# A minibinder interface on the ketoreductase Nor-1

The target was the aflatoxin biosynthesis ketoreductase Nor-1 from Leotiomycetes. Its site consisted mostly of loops, along with a short helix, and mixed hydrophobic patches with exposed backbone and charged side chains.

Target sequence: MSGLTYVITGANRGIGKGLLTALITRPNTTIIAAVRDTSAATKSLSSVPVGKDSKIIIVKLDATVDSDPAAAVNELKSKHNITKVDILLSNAGLLDTIAPVLETTPDAVRRHIQVNTIGPLTLIQAFMPLLLASESPKFLVISSTIGSIADMESFQAPFFACGMSKAAVNYLVRKIAFENPKVVSAAFHPGWVQTDMGTTAALGVGLTEAPMTLEASVEGIVKLIDGASLEKTGTFTAVSGDPVPW

Starting binder, 73 residues in four helices: MAESVLSPENIERLRKDPEGREAVEAAMQADLLDDPEDIARLRESFVQWLAKNGFLDNDEEAERLRELYRKAI

Computed backbone of the complex, before any changes:
């Protein structure tokens, strides 16, 4: 049996690059790094060790450009002979606004909806035919507990714009699962991931408490990807494996 | 960091504030964003949030944070 083909959006840094780096060590594996800046991604990914008979394909896909997913599919089919996608991982995301509802501008909301909600929508719309060519297709979205409506009373975070956009993509994930009984559709919360302990010093606030490491988040998400199944479709799961209420 | 911009009292208040911890963690993840404009927006949003919630003693502290964040890219 040939290896798996993954599409990972936002694969050039952070969690996306971590997932690519962990998965590409597997033999006969193709990872399509769908990124906003292909030149930067070529540099960022050039030193990643690649498993036996595995390869990385880099394509342009900006979550703010609604036509990019379709263009990426056309390039993958015509230039790279991609005939199926087994795992479509929507990881690209935005959190750029720290404000309560009454202090959040409509423009901030539009930015977060465009990246965190519409981006995954146009992505699945373009890639669904390639997913349906897989024997075990999975559409997986990196979401967040800040988008949980049921847990809102216990969550005091000033991220209204991001939270609303993640609640919206959670609805999309459930709707895809409901409408497509042969496609696994699930949302994951990756934890609060630390990128560089030096940034705490650069922020000038003196807090040294470390959140989840990137390595721990990647390890947990890889387990969630591998374990995602039709039995668990339409679910929202934290990197720990614990269910998250919608 | 040899010296924090915030006073020790405000650091302790921030550490115990439930929204403060979340706000700091969001700002610590700024370099996960691809676009320099998004990074700048997140960092500026954090400075404004600190000021509005009483974690900065004056406008000079806010400007010192902005200067540090410009250098951290």
């Amino acid at each position: 049996m040939s290896g798996l083909t993954y599409v990972i959006t936002g694969a050039n840094r952070g969690i996306g690059k971590g997932l690519l780096t962990a998965l590409i060590t597997r033999p006969n594996t193709t990872i399509i790094a769908a990124v906003r800046d292909t030149s930067a991604a070529t540099k960022s990914l050039s030193s990643v060790p690649v498993g036996k008979d595995s390869k990385i394909i880099i394509v342009k896909l900006d979550a703010t450009v609604d036509s990019d997913p379709a263009a990426a599919v056309n390039e993958l089919k015509s230039k790279h002979n991609i005939t199926k996608v087994d795992i479509l991982l929507s990881n690209a995301g935005l959190l750029d606004t720290i404000a309560p509802v009454l202090e959040t501008t409509p423009d901030a909301v539009r930015r977060h909806i465009q990246v965190n909600t519409i981006g995954p929508l146009t992505l699945i719309q373009a890639f669904m035919p390639l997913l349906l060519a897989s024997e075990s297709p999975k559409f997986l979205v990196i979401s967040s507990t800040i988008g949980s409506i049921a847990d809102m009373e216990s969550f005091q975070a000033p991220f209204f714009a991001c939270g609303m956009s993640k609640a919206a993509v959670n609805y999309l994930v459930r709707k895809i699962a409901f409408e497509n009984p042969k496609v696994v559709s699930a949302a994951f919360h990756p934890g609060w991931v630390q990128t560089d302990m030096g940034t705490t010093a650069a922020l000038g606030v003196g807090l040294t408490e470390a959140p989840m490491t990137l390595e721990a988040s990647v390890e947990g998400i890889v387990k969630l990807i591998d374990g995602a199944s039709l039995e668990k479709t339409g679910t929202f799961t934290a990197v720990s494996g614990d269910p998250v209420p919608w | 960091m040899a010296e924090s911009v915030l006073s020790p009292e405000n650091i302790e208040r921030l550490r115990k504030d439930p929204e403060g911890r979340e706000a700091v963690e969001a700002a610590m993840q700024a370099d996960l964003l691809d676009d320099p404009e998004d990074i700048a927006r997140l960092r500026e949003s954090f400075v404004q949030w600190l000021a509005k919630n009483g974690f900065l003693d004056n406008d000079e502290e806010a400007e010192r944070l902005r200067e540090l964040y410009r250098k951290a890219i």

Every structure and binding outcome here was predicted, and none was measured. Residues belong to the binder unless identified as the target's. Each design was made from, and compared with, the best so far, called the baseline.

## Helix 2 and the target's aromatic patch

Glu22→Ala, in helix 2, outperformed the starting design in silico and became the baseline. Alanine gave up a hydrogen bond to target Trp192 but still lay against target Ala157 and Phe159. This largely nonpolar patch may suit a methyl group better than a carboxylate, which is costly to strip of water.

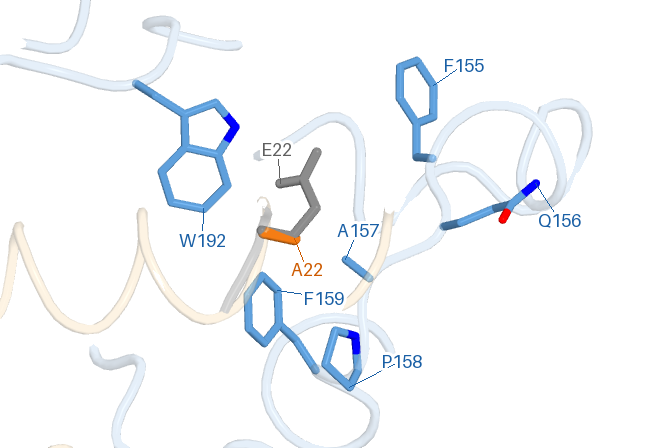
Glu22→Ala is shown with the old side chain gray, the new one orange and target residues, including Ala157, Phe159 and Trp192, blue. Dashes in these pictures mark polar contacts in a single prediction; the text counts only contacts that most of the models share.

Glu25→Met + Met28→Gln + Arg43→Leu gave a predicted gain and was carried forward. Where Glu25 had grazed target Trp192, methionine settled against target Phe155, Trp192 and Glu209. Gln28 traded contact with target Leu203 for hydrogen bonds to the backbone of target Gly198, Glu209 and Ala210, while Leu43 in helix 3 reached target Met197. Both the nonpolar packing and the amide's hydrogen bonds could have helped.

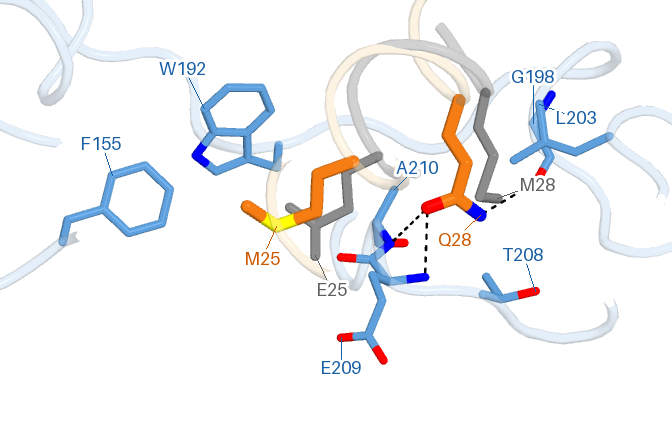
Met28→Gln and Glu25→Met are shown among target Phe155, Trp192, Gly198 and Glu209.

Leu33→Met, in the loop after helix 2, left the modelled interaction about the same and was not kept. Methionine retained target Leu94 and added target Leu95, but Ala27 and Phe46 lost touch with target Leu203.

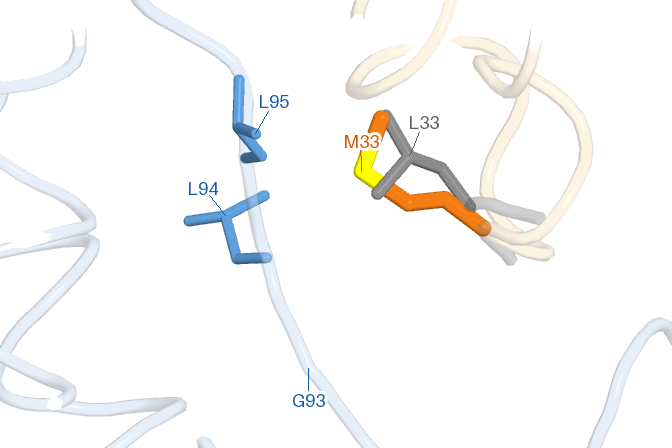
Leu33→Met is shown beside target Gly93, Leu94 and Leu95.

Ala22→Pro + Gln29→Phe + Tyr69→Asn underperformed in silico and was dropped. Phe29 lay against target Leu94 and Leu95, abandoning glutamine's contact with target Trp192 and its hydrogen bond to the backbone of target Val193. In helix 4, Asn69 lost tyrosine's hold on target Leu203. Pro22 kept alanine's contacts, though proline lacks a backbone NH and may have strained helix 2.

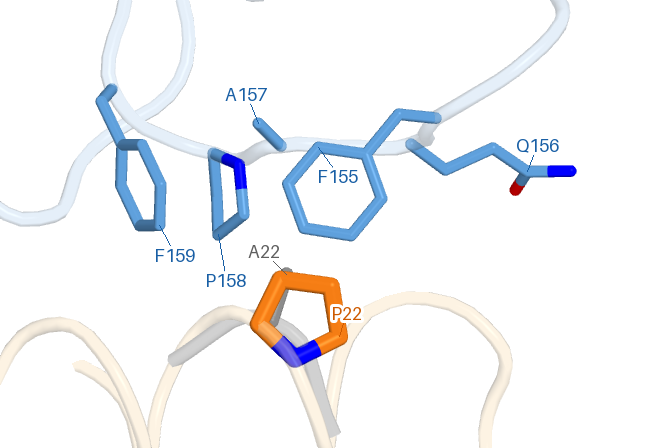
Ala22→Pro is shown against target Phe155 through Phe159.

With Ala27→Val + Leu33→Met + Asp59→Pro, the modelled interaction got stronger, and this design became the baseline. Val27 met target Ala201 and Ala202 in place of Leu203, Met33 again reached target Leu95, and position 59 in helix 4 still made no lasting contact. Since Leu33→Met alone had been neutral, the gain probably came from valine's fit, an effect of proline on the fold, or the combination.

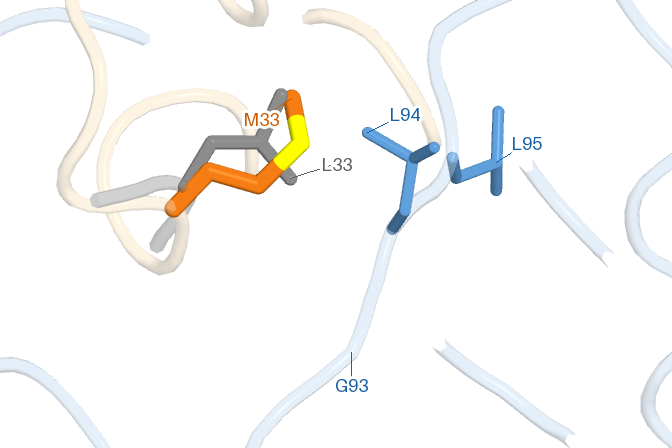
Leu33→Met is shown next to target Gly93 through Leu95.

## The rim, helix 3 and the end of helix 2

Ser4→Val + Glu19→Gln + Tyr69→Phe made no clear predicted difference, so the baseline stayed. Near the N-terminus, Val4 rested on target Gly206, and Gln19 in helix 2 hydrogen-bonded to the backbone of target Gln156. Phe69 still touched target Ala201 but lacked the hydroxyl to bond with its backbone. These changes may have been minor or may have cancelled.

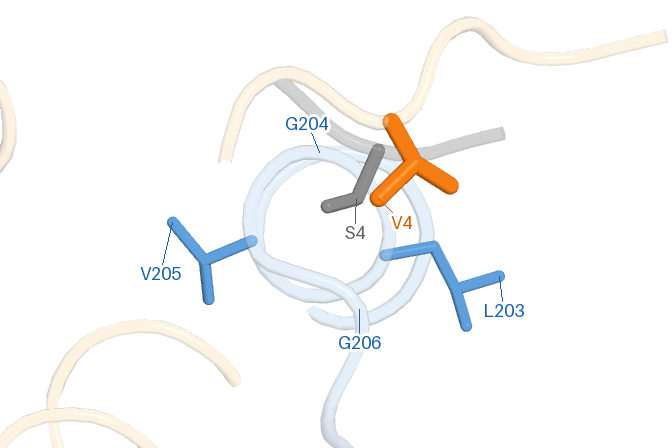
Ser4→Val is shown near target Leu203 through Gly206.

Ala30→Val + Ser45→Asp + Lys52→Gln was less likely to bind, by the model, and was set aside. In helix 3, Gln52 lost lysine's salt bridge to target Glu103. Asp45 kept the hydrogen bond to the backbone of target Ile98 but left target Thr97, while position 30 remained marginal. The missing ion pair or the new negative charge near target Asp96 could explain the loss.

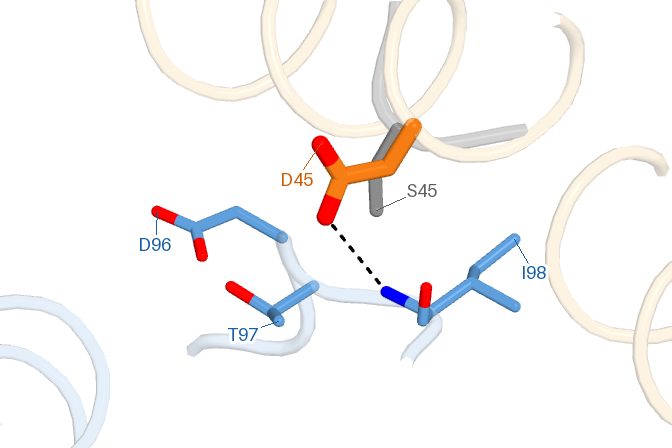
Ser45→Asp is shown with target Asp96, Thr97 and Ile98.

Asp31→Gly, near the end of helix 2, roughly matched the baseline in silico and was not adopted. The salt bridge to target Arg13 disappeared, as did packing against target Thr195 and Met197, but glycine's backbone hydrogen-bonded to target Arg13 and Thr195. The aspartate side chain therefore seemed dispensable.

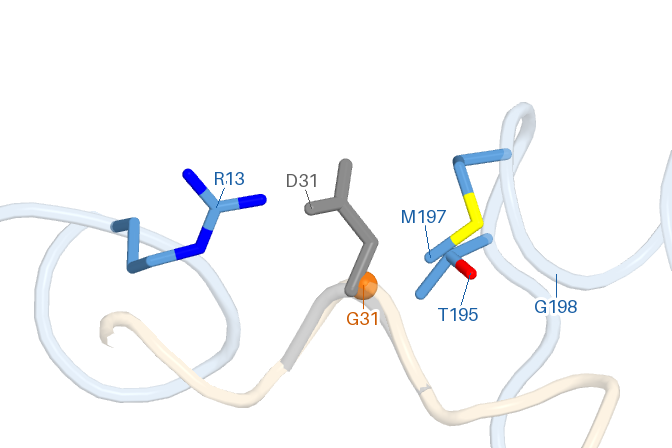
Asp31→Gly is shown among target Arg13, Thr195 and Met197.

Ala23→Glu + Ile39→Asn + Ser45→Asn brought a large predicted loss and was discarded. The binder could not be placed reliably, leaving no new contacts to interpret. In the baseline, Ala23 and Ser45 had both met target Ile98, and Ile39 had leaned on target Met197. Crowding a charge against the isoleucine, or making position 39 polar, may have disrupted that fit, although no edit was isolated.

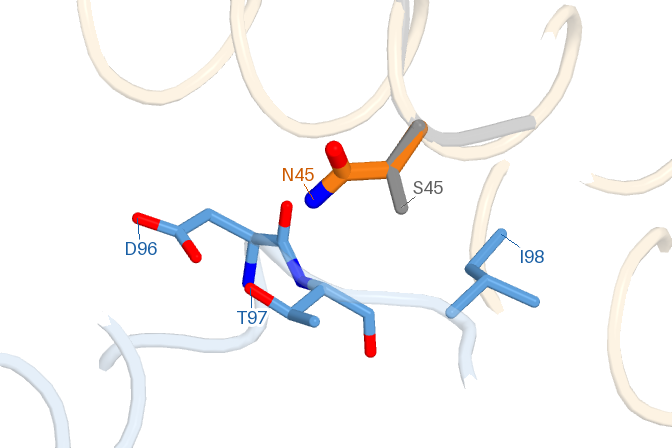
Ser45→Asn, laid onto the earlier design's pose, is shown with target Asp96 through Ile98.

Leu42→Met, in helix 3, was about as likely to bind as the baseline, by the model, and leucine stayed. Methionine preserved the contacts with target Leu95, Asp96 and Ile98, including the main-chain hydrogen bond to that aspartate. A flexible hydrophobic side chain of similar size apparently served equally well.

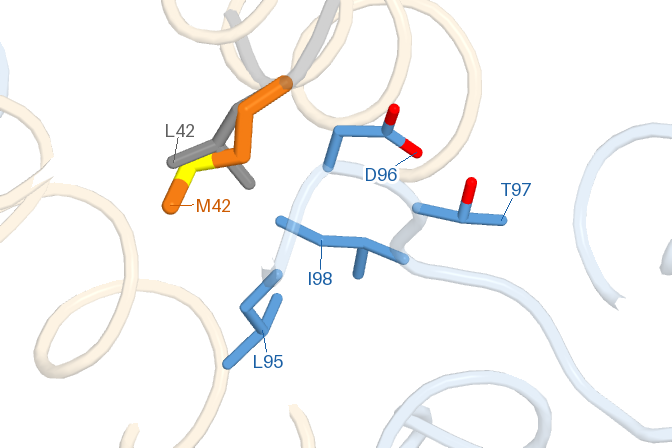
Leu42→Met is shown against target Leu95 through Ile98.

Ser4→Pro + Glu19→Gln + Met33→Leu yielded neither a predicted gain nor a loss and was not kept. Pro4 touched target Gly206, and Gln19 retained target Gln156 and Pro158. Leu33 gave up target Leu95 while its backbone regained a hydrogen bond to target Arg13, again suggesting that leucine and methionine were interchangeable there.

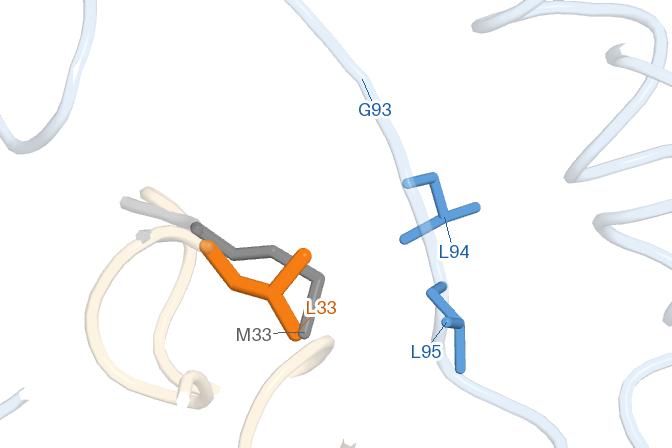
Met33→Leu is shown beside target Gly93, Leu94 and Leu95.

## Packing along helices 1, 2 and 3

Met25→Ala performed on a par with the baseline in silico, and methionine remained. Alanine lost target Phe155 and Ala210 but still met target Trp192 and Glu209. Methionine's bulk thus seemed unnecessary, so the earlier gain may have owed more to removing Glu25 or to adding Gln28 or Leu43.

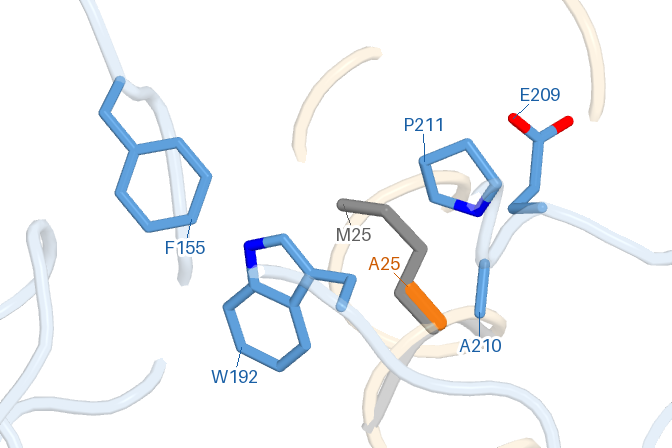
Met25→Ala is shown among target Phe155, Trp192, Glu209 and Ala210.

Asp31→His + Leu32→Gln + Phe46→Val weakened the modelled interaction and was dropped. Leu32 had nestled among target Gly14, Ile15, Val193 and Thr195, of which glutamine kept only Ile15. Phe46 had bridged target Ile98 and Val205, whereas valine merely brushed the former. His31 lost the salt bridge to target Arg13, but glycine had done so harmlessly, making the lost hydrophobic packing a likelier cause.

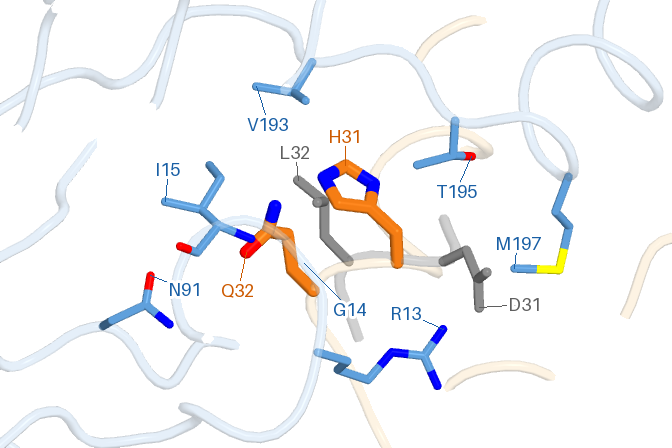
Asp31→His and Leu32→Gln are shown with target Arg13, Gly14, Ile15, Val193 and Thr195.

Ala30→Ser + Asp38→Glu + Ile39→Asp underperformed in silico and was not carried forward. In helix 3, Glu38 formed a salt bridge with target Arg36 and Asp39 with target Arg13, while Ser30 stayed peripheral. However, position 39 left target Met197, and Leu42 lost its main-chain bond to target Asp96. The new ion pairs, which must compete with water, may not have repaid those losses.

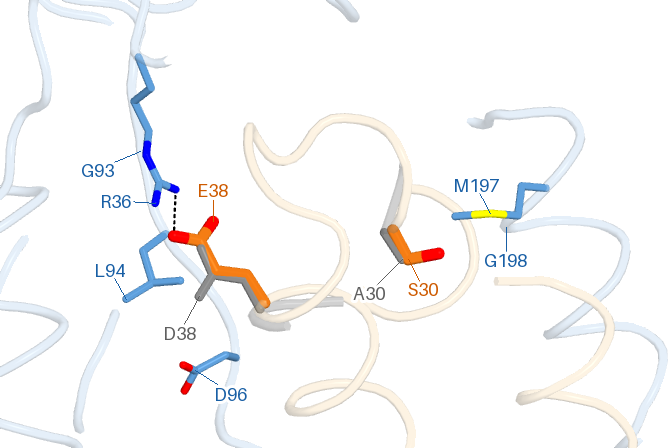
Asp38→Glu and Ala30→Ser are shown with target Arg36, Leu94, Asp96 and Met197.

After Glu19→Asp + Ala26→Ser + Leu68→Ile, predicted binding was essentially unchanged and the baseline stood. The shorter Asp19 lost target Gln156 but kept target Pro158. Ser26 fitted against target Leu95 and Phe159 as alanine had, perhaps because it was nearly as small. Position 68 in helix 4 only skimmed the target either way.

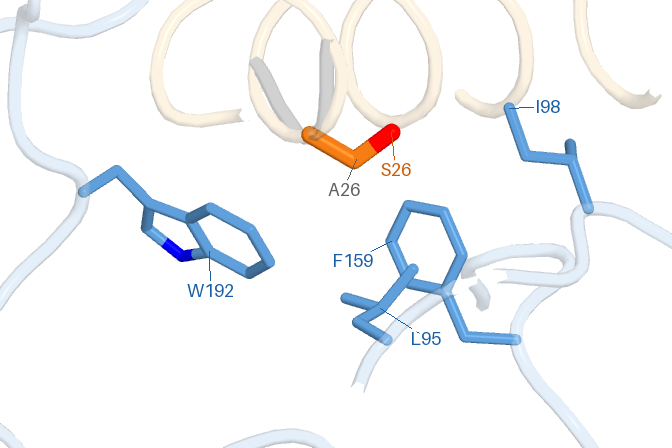
Ala26→Ser is shown among target Leu95, Ile98, Phe159 and Trp192.

Ile11→Lys, in helix 1, was neutral in silico and was not retained. Lysine kept target Gly206 and added target Leu207. Its hydrocarbon stem may have stood in for isoleucine while its charge stayed in water.

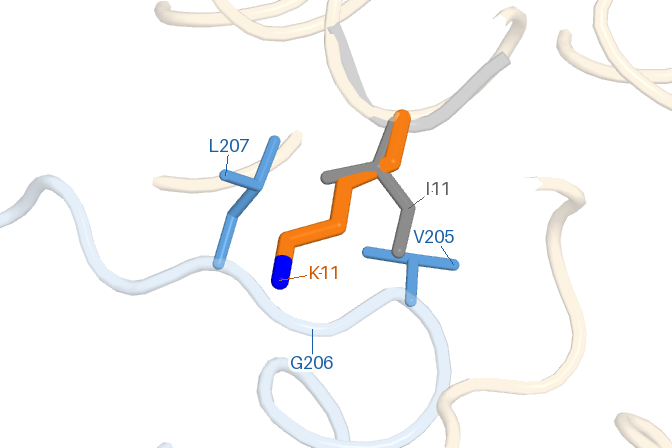
Ile11→Lys is shown near target Val205, Gly206 and Leu207.

Met25→Phe + Gln28→Gly + Phe46→Leu made binding less likely, by the model, and was set aside. Gln28 had hydrogen-bonded to target Thr199 and the backbone of target Glu209 and Ala210, amid extensive packing. Glycine kept only a backbone bond to target Thr195. Phe25 lost target Phe155 and Trp192, and Leu46 no longer reached target Val205. Removing glutamine was a plausible cause, though the other edits could have contributed.

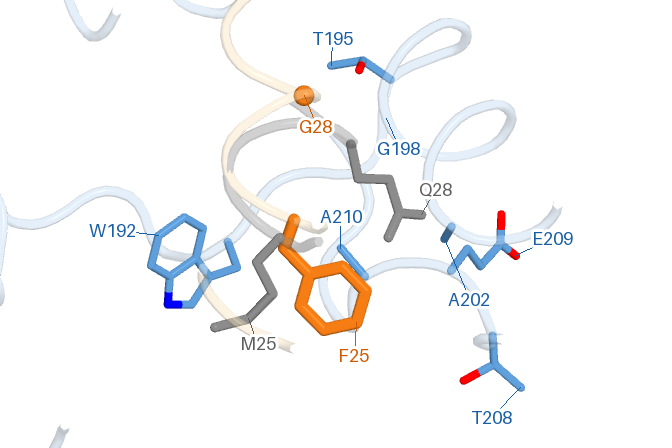
Gln28→Gly and Met25→Phe are shown with target Trp192, Thr195, Glu209 and Ala210.

Pro18→Ala + Leu42→Phe + Leu50→Ala produced a predicted loss, leaving the baseline in place. Phe42 kept leucine's neighbours but lost the main-chain bond to target Asp96, and Ala23 and Ala26 parted from target Ile98 and Leu95, respectively. Since methionine had been tolerated, the rigid ring may have wedged the surfaces apart. Ala18 still met target Gln156, while Ala50 lost a faint contact with target Val205 and might have loosened the binder's fold.

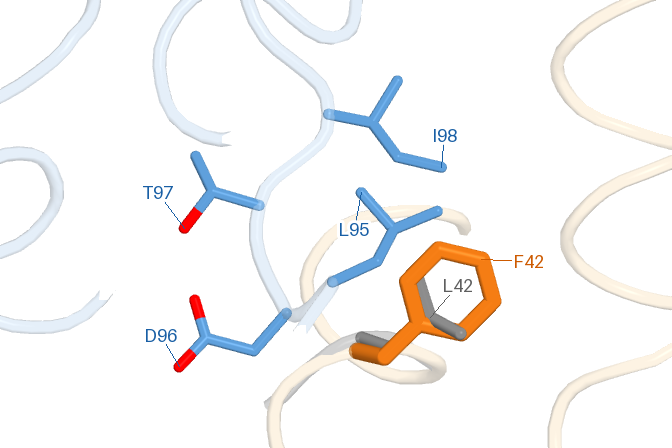
Leu42→Phe is shown against target Leu95 through Ile98.

## The whole interface

The best design carried Glu22→Ala + Glu25→Met + Ala27→Val + Met28→Gln + Leu33→Met + Arg43→Leu + Asp59→Pro. It far outperformed the starting design in silico, and its interface was predicted with confidence.

Final sequence: MAESVLSPENIERLRKDPEGRAAVMAVQQADLMDDPEDIARLLESFVQWLAKNGFLDNPEEAERLRELYRKAI

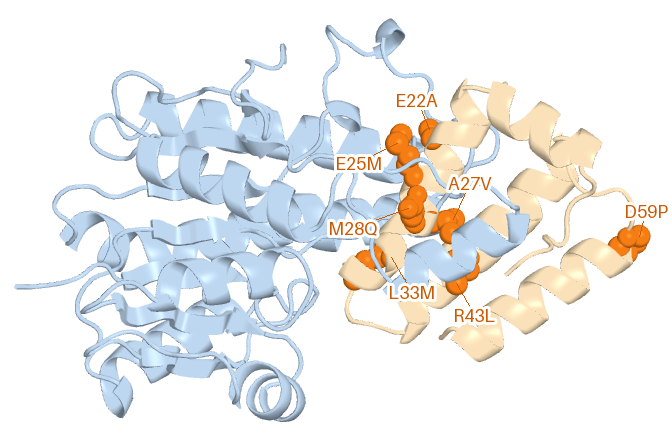
The final complex is shown with the target pale blue, the binder pale orange and side chains that differ from the start as orange spheres.

The predictions favored an interface carried by helices 2 and 3. The clearest single preference was alanine over glutamate at position 22, beside target Ala157 and Phe159. Grouped edits suggested, less firmly, glutamines at 28 and 29 to bond with exposed target backbone, small uncharged residues at 23 and 45 beside target Ile98, and lysine at 52 opposite target Glu103. They also pointed to hydrophobic packing from Val27, Leu32, Ile39 and Phe46. Leucine or methionine served at 33 and 42, and positions 4, 11, 19, 25 and 31 each tolerated some change.

The predictions disfavored designs that put polar groups into the hydrophobic contacts at 23, 32 or 39, shrank Phe46, placed a ring at 42, or removed the amide at 28 or 29. They favored keeping close nonpolar packing and hydrogen bonds to the target's backbone over trading them for new salt bridges.